Engineer: Which surface of the target does this antibody Fv cover?

Analyst: Mainly the C-terminal helix and tail of a DUF2007 domain-containing protein from Cyanobacteriota. However believable, these structures and binding effects are computed, not measured.

Engineer: The target is: METKEKIEFAGLPLAVYREIAAHLRQVEGVEVDLIPQSSPQFDYNQSQIGGLWMSWTLNASSKSRQRVKQILAYYQAKLL

The starting design is: VH: QVQLVQSGAEVKKPGASVKVSCKASGYTYTPDFTNWVRQATGQGLEWMGWMDFNEGFTGYAQKFQGRVTMTRNTSISTAYMELSSLRSEDTAVYYCARFIIIKRGGGYTSVEVWGQGTTVTVSS VL: QSVLTQPPSVSAAPGQKVTISCSGSSSNIGSEPIYWYQQLPGTAPKLLIFSNNKRPSGIPDRFSGSKSGTSATLGITGLQTGDEADYYCGTYLLGPTLSWVFGGGTKLTVL

Backbone model:
């Protein structure tokens, strides 16, 4: 059974979420979808994306999980 | 406010191991990414590795691969770094530095926090 | 030998301006955000500048950062005796494995 995990960082531009998603999609056994902004009011000064859904296929390995953690830690450090 | 408190100074002989602790306090929830950095007297900062606190995945700097082990106890918010086969060159101050996500208002923010350092002296 | 190169020391008088350089390559400074850390004597490092030129809350605006090509610069104006410290540039490299890289450090003396 596929398990979905939400990835959310405060205030990220769409371009940054697309970059994160591109890195994650290159990892074997990882699928990623962008989460549309949930607010009915569109805010032009904030990201149109509320986060990422990440899910693991049955082929995901321990190396895949470790690589995902590296990617997330890298972006967490950039987002200070 | 998040604080990191490290274990006290250690004196060790060559060939022994040391285990340094780094306890976080002042927050209730975070994804947490812990780095360990050391600094010999009069020298620069040397990164040793990282650990994802919640699941315990690690990555070690090549220089320390095979001698360093990073672990955690999530129930007490404590990260550990163990360095084995100690040599005199391992004499240094060892810092934990944790990147912590804090819920703030309607969102989350990342905060970089350093422990006070733990002096490890390796001498015969 | 550090992949990020800093001068070992710099000095200037109180009230003056100083710059501290950090030289690297296209694979680090040229493509990654640069961070600066201040380490006062006997203390842990403190984040001074993030994302090349941004200041955390509580850091006065006389500290500034910039980046051009493969070089980054920390600027300090209105030098005070309390600014006497070691200063490090650093960055995160994602690569095949994640790493955290520091420059060799620069000792600032305020005469």
């Amino acid at each position: 059974m596929e398990t979905k995990e939400k990835i959310e960082f405060a205030g990220l531009p769409l371009a940054v979420y697309r970059e994160i998603a591109a890195h994650l999609r290159q990892v074997e056994g990882v699928e990623v979808d962008l989460i549309p902004q949930s607010s009915p009011q569109f805010d032009y000064n904030q990201s149109q994306i509320g986060g990422l859904w990440m899910s693991w296929t049955l082929n995901a390995s321990s190396k895949s999980r470790q690589r995902v953690k590296q990617i997330l830690a890298y972006y967490q450090a950039k987002l200070l | 406010q998040v604080q990191l408190v490290q274990s006290g100074a250690e004196v060790k002989k060559p060939g022994a191991s040391v285990k340094v602790s780094c306890k976080a306090s002042g927050y209730t929830y975070t994804p947490d990414f812990t780095n360990w950095v050391r600094q010999a007297t009069g020298q620069g900062l040397e990164w040793m590795g990282w650990m994802d606190f919640n699941e315990g995945f690690t990555g070690y700097a090549q220089k320390f691969q095979g001698r360093v082990t990073m672990t955690r106890n999530t129930s007490i918010s404590t990260a550990y770094m163990e360095l084995s086969s100690l040599r005199s060159e391992d004499t240094a101050v060892y810092y934990c530095a944790r990147f912590i996500i804090i819920k703030r208002g309607g969102g989350y923010t990342s905060v970089e926090v350093w422990g006070q350092g733990t002096t490890v002296t390796v001498s015969s | 030998q550090s992949v990020l190169t800093q001068p070992p020391s710099v000095s200037a008088a109180p009230g003056q301006k100083v710059t501290i350089s950090c030289s690297g390559s296209s694979s680090n400074i040229g493509s990654e955000p640069i961070y600066w850390y201040q380490q006062l004597p006997g203390t842990a490092p403190k984040l001074l500048i993030f994302s090349n030129n941004k200041r955390p809350s509580g850091i006065p605006d006389r500290f500034s950062g910039s980046k051009s090509g493969t070089s980054a610069t920390l600027g300090i104006t209105g030098l005070q005796t309390g600014d006497e410290a070691d200063y490090y540039c650093g960055t995160y490299l994602l690569g095949p494995t994640l790493s955290w890289v520091f420059g060799g450090g620069t000792k600032l003396t305020v005469l």

Numbering is sequential along each chain. H: and L: mark the binder's heavy and light chains; unprefixed residues are the target's. What do H:F57N and L:L94F do?

Analyst: H:F57 rests against R65, Q66 and K69, and L:L94 against H23, R67, I71 and Y74. The modelled interaction gets weaker. No reliable pose emerges to show which change is responsible.

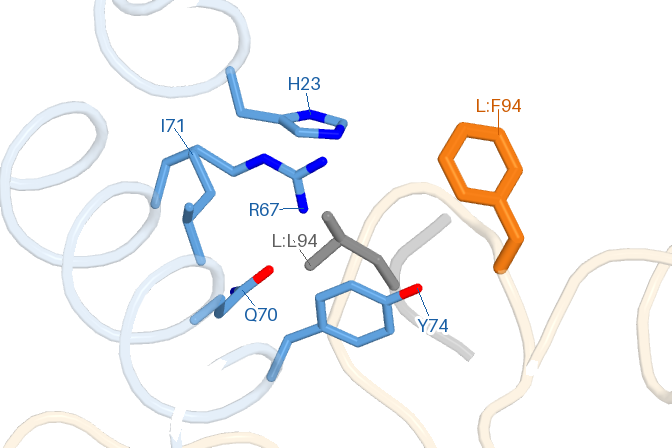
L:L94F overlaid on the earlier pose near H23, I71 and Y74, with the old side chain gray, the new orange and target residues blue. Each close-up shows one of several predicted models, with close polar atoms joined by dashes; only those that persist from model to model count as bonds in the text.

Engineer: What about H:F57I with H:Y108L?

Analyst: H:F57 covers that same patch, while H:Y108 grazes E8 and A10. The pair is predicted to improve binding greatly and enters the working design. H:I57 keeps the phenylalanine's partners, H:L108 settles against E8 and A10, and H:F33 gains L72, although H:E55 nears the like-charged E5. The smaller aliphatic side chains may fit more easily.

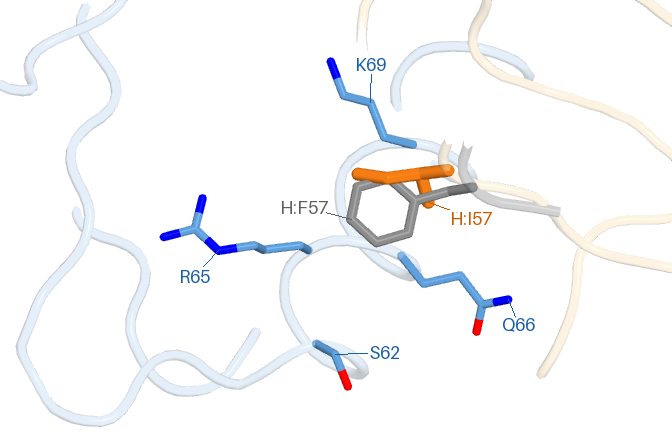
H:F57I beside R65, Q66 and K69.

Engineer: And H:E55N with L:Y92F?

Analyst: H:E55 forms a salt bridge with K69; L:Y92 lies against Y74 and A77. This round is predicted to destabilize the complex severely. Its geometry is uncertain, but losing the charge pair could contribute.

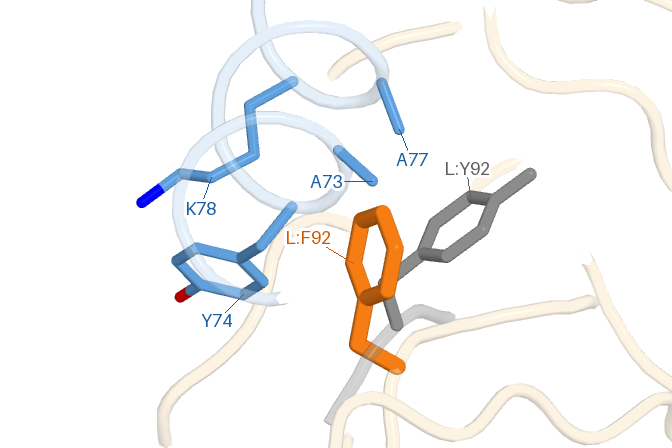
L:Y92F overlaid on the earlier pose near Y74 and A77.

Engineer: L:P33S and L:L98I?

Analyst: The proline contacts K78, the leucine Q70 and Y74. The modelled interaction gets much weaker, with no dependable pose. Proline's rigidity or leucine's shape may matter.

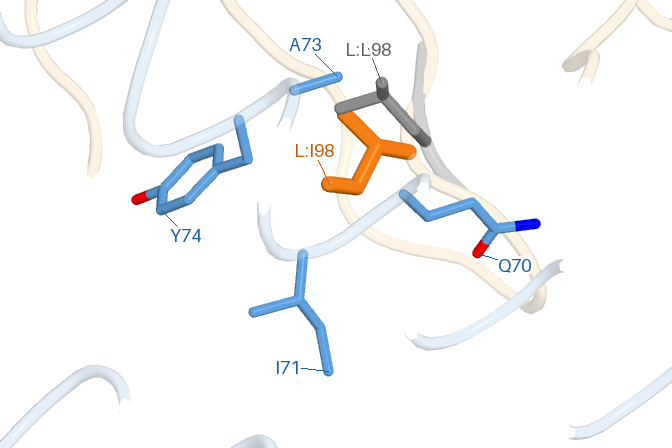
L:L98I overlaid on the earlier pose near Q70 and Y74.

Engineer: How do H:F33V and H:E55R fare?

Analyst: H:F33 spans K69, L72, A73 and Q76, while H:E55 pairs with K69. The changes are predicted to impair binding sharply. Placement is unresolved, but valine offers less surface, and arginine could repel K69.

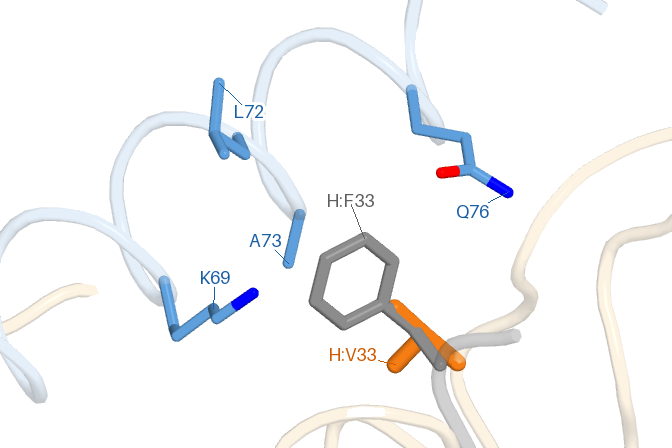
H:F33V overlaid on the earlier pose near K69 and L72.

Engineer: Suppose H:F33V comes with H:L108I instead?

Analyst: H:F33 lies along the helix, and H:L108 meets E8 and A10. Again the modelled interaction is far weaker, without a clear pose. The shared valine is suspect, though neither round isolates it.

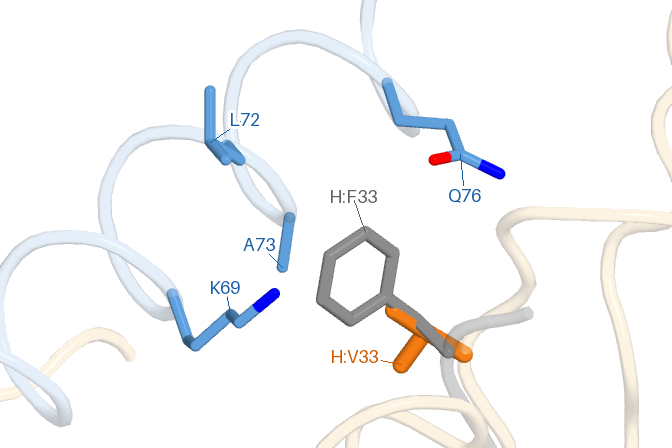
H:F33V overlaid on the earlier pose near A73 and Q76.

Engineer: L:F50H with L:L94F?

Analyst: Framework residue L:F50 touches L80, and L:L94 now meets Q70, I71 and Y74. Strong destabilization is predicted. With no trustworthy structure, I can only suggest that histidine is too polar or phenylalanine too bulky.

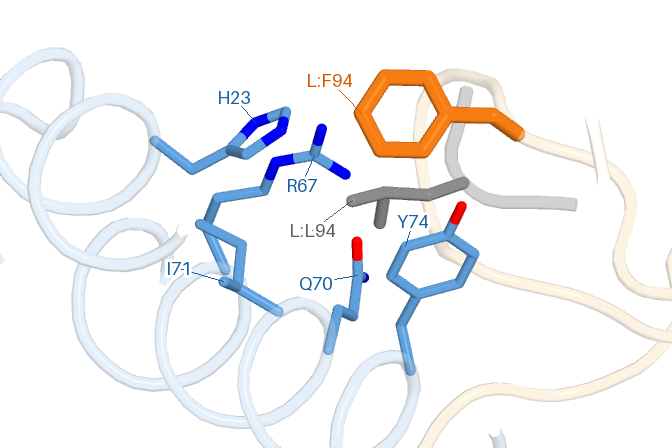
L:L94F overlaid on the earlier pose near Q70, I71 and Y74.

Engineer: What happens with H:W50R and L:S51T?

Analyst: The tryptophan covers Q66, K69 and Q70; the serine brushes K78. Predicted binding is heavily impaired, and the pose is unsettled. Trading a broad ring for a positive charge beside K69 is plausibly costly.

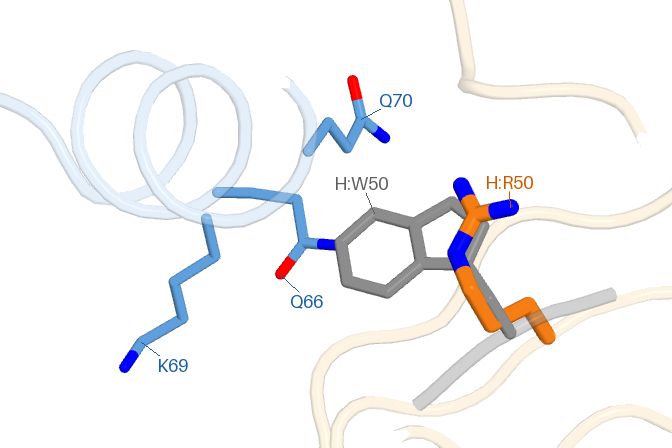
H:W50R beside Q66, K69 and Q70.

Engineer: H:K103R and L:G95K?

Analyst: H:K103 has no lasting target contact, and the L:G95 backbone hydrogen-bonds to R67. The modelled interaction gets stronger, so both changes join the working design. H:R103 still lacks a steady partner and L:K95 only skims R67, but the L:L94 backbone now bonds to R67. These contacts don't clearly explain the gain.

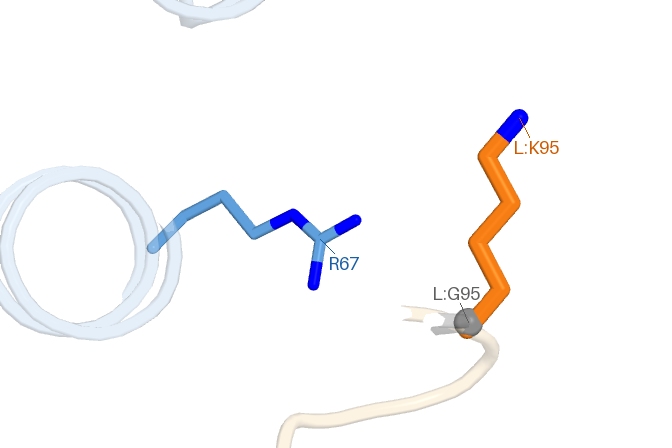
L:G95K beside R67.

Engineer: How about L:Y35W with L:L94Y?

Analyst: L:Y35 hydrogen-bonds to the A77 backbone, and L:L94 nestles among H23, R67, Q70, I71 and Y74. The pair is predicted to destabilize the complex greatly. No pose is convincing; either larger side chain might crowd the interface.

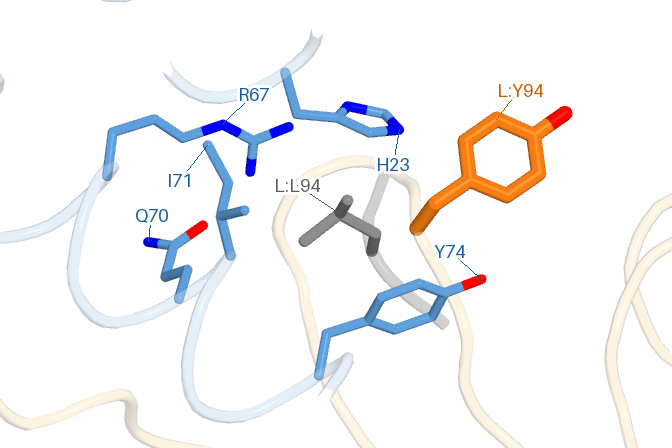
L:L94Y overlaid on the earlier pose near H23, I71 and Y74.

Engineer: And H:W50Q with L:L94S?

Analyst: H:W50 lies across Q66, K69 and Q70, and L:L94 fills the niche just described. The modelled interaction weakens drastically. The arrangement is uncertain, but both changes remove nonpolar surface that probably buries against the helix.

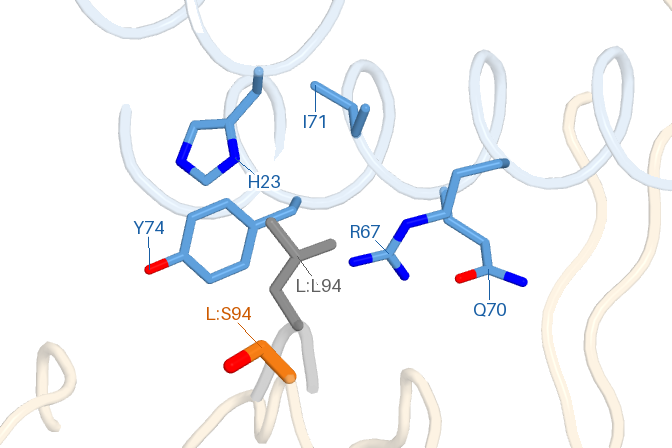
L:L94S overlaid on the earlier pose near R67, I71 and Y74.

Engineer: H:L108S and L:L94I?

Analyst: In the working design, H:L108 only brushes E8 and A10, while L:L94 occupies its niche. This round is predicted to impair binding severely. H:S108 grazes just A10. L:I94 keeps R67, Q70 and Y74 but loses H23 and I71, and L:L47 loses L80. Isoleucine branches closer to the backbone, so it may not fill the niche as leucine does, though the serine could share the blame.

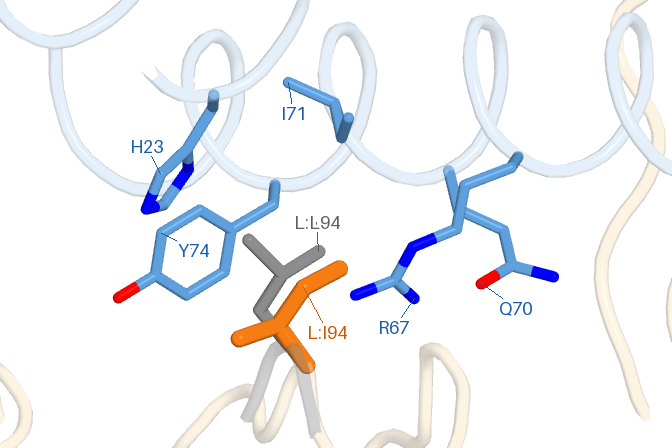
L:L94I with H23, R67, Q70, I71 and Y74.

Engineer: What of L:L93D with L:L98T?

Analyst: L:L93 skims Y74. L:L98 contacts Q70 and Y74, and its backbone bonds to Q70. The modelled interaction becomes far weaker, leaving no credible pose. Added polarity around the Y74 ring may be unfavorable.

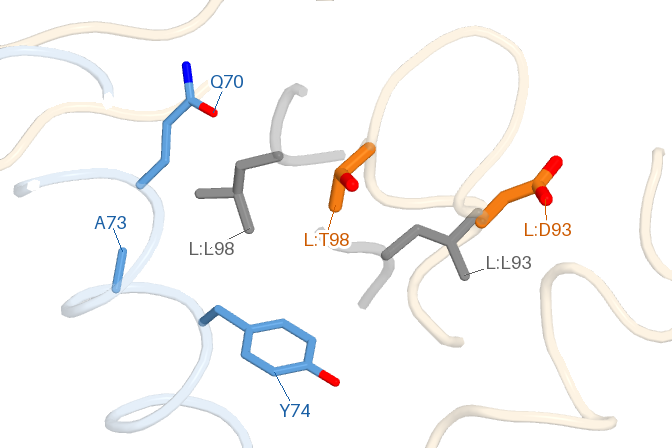
L:L98T and L:L93D overlaid on the earlier pose near Q70, A73 and Y74.

Engineer: H:P31R and H:I101L?

Analyst: The proline hardly reaches Q76; the isoleucine sits against F9 and Q76. Together the changes are predicted to stabilize the complex, and both carry forward. H:R31 lies against F9 and hydrogen-bonds to the E8 backbone and, through both backbone and side chain, to Q76. H:R103 gains a salt bridge with E8. These links probably outweigh the loss of L:Y35's bond to A77 and the looser fit of H:L101, which only grazes E8, A10 and Q76.

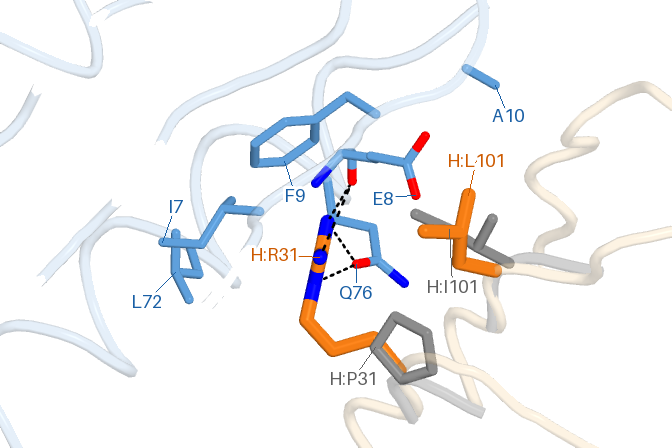
H:P31R and H:I101L beside E8, F9, A10 and Q76.

Engineer: What do H:F33N and L:L98N do?

Analyst: H:F33 covers K69, L72, A73 and Q76, and L:L98 meets Q70 and Y74. The modelled interaction is much weaker. H:N33 retains only A73; L:N98 touches Q70 and bonds to its backbone but loses Y74. H:R31's backbone bond to Q76 and L:L94's contact with H23 also go. New light-chain contacts with A73, A77 and K78 apparently cannot replace the lost packing.

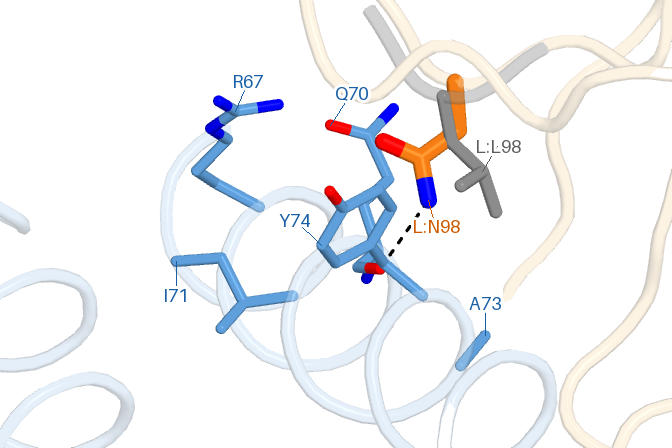
L:L98N with Q70, A73 and Y74.

Engineer: H:R31D with H:S110R?

Analyst: H:R31 links E8, F9 and Q76, while H:S110 lightly touches A10, Q76, L79 and L80. The pair is predicted to impair binding. H:R110 bonds to the Q76 and L79 backbones and reaches L80, and L:E32 gains a salt bridge with K78, but H:D31 merely brushes Q76. Losing H:R31's network likely costs more than these contacts return.

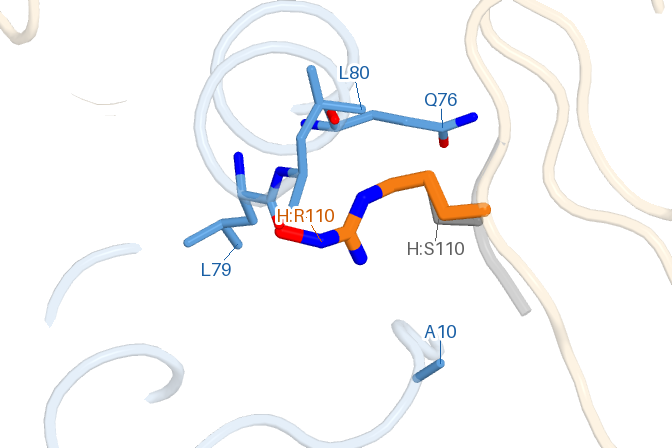
H:S110R beside Q76, L79 and L80.

Engineer: And H:E55R with H:L108W?

Analyst: H:E55 pairs with K69, and H:L108 rests on E8 and A10. A large destabilization is predicted, with no reliable placement. Charge reversal beside K69 or tryptophan's bulk could be responsible.

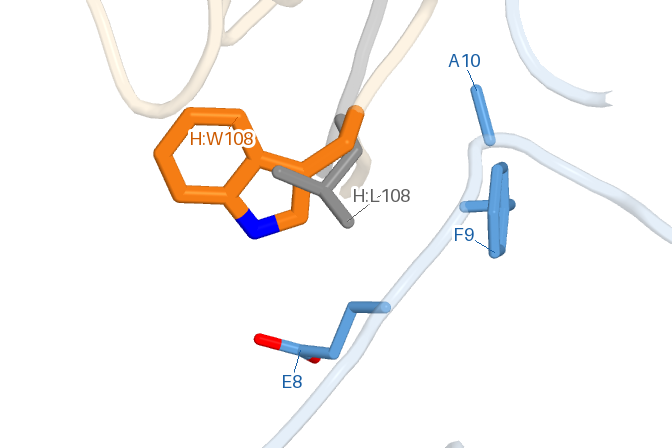
H:L108W overlaid on the earlier pose near E8, F9 and A10.

Engineer: Which design ranks highest overall?

Analyst: The one carrying H:P31R, H:F57I, H:I101L, H:K103R, H:Y108L and L:G95K, whose modelled interaction is far stronger than the starting design's. Its sequence is: VH: QVQLVQSGAEVKKPGASVKVSCKASGYTYTRDFTNWVRQATGQGLEWMGWMDFNEGITGYAQKFQGRVTMTRNTSISTAYMELSSLRSEDTAVYYCARFILIRRGGGLTSVEVWGQGTTVTVSS VL: QSVLTQPPSVSAAPGQKVTISCSGSSSNIGSEPIYWYQQLPGTAPKLLIFSNNKRPSGIPDRFSGSKSGTSATLGITGLQTGDEADYYCGTYLLKPTLSWVFGGGTKLTVL

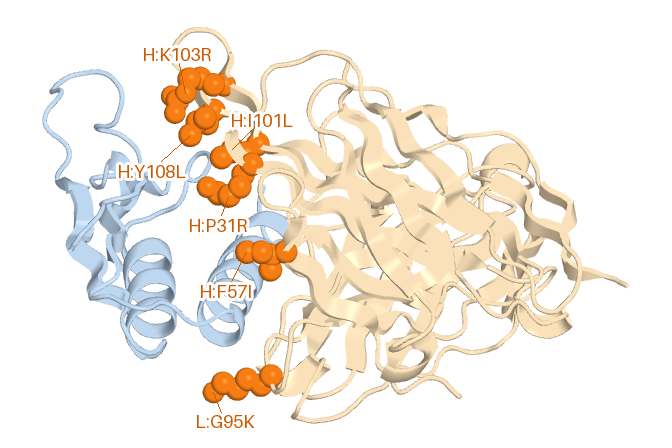
The whole final complex, target pale blue and binder pale orange, with side chains that differ from the start as orange spheres.

Engineer: So what does this target want from a binder?

Analyst: The predictions favor broad nonpolar cover along the helix: aromatics at H:33, H:50 and L:92, isoleucine at H:57, and leucines at L:94 and L:98 around Q70 and Y74. L:L47 and L:F50 cover L80 in the tail.

Around that core, they favor the acidic H:D52 and H:E55 beside K69, arginines at H:31 and H:103 reaching E8, and leucine at H:108 against E8 and A10.

They disfavor variants that shrink the helix-facing aromatics, make the core leucines polar, remove H:E55's negative charge, or replace L:L94, even with isoleucine. Because the changes come in pairs, each single-position preference remains an inference.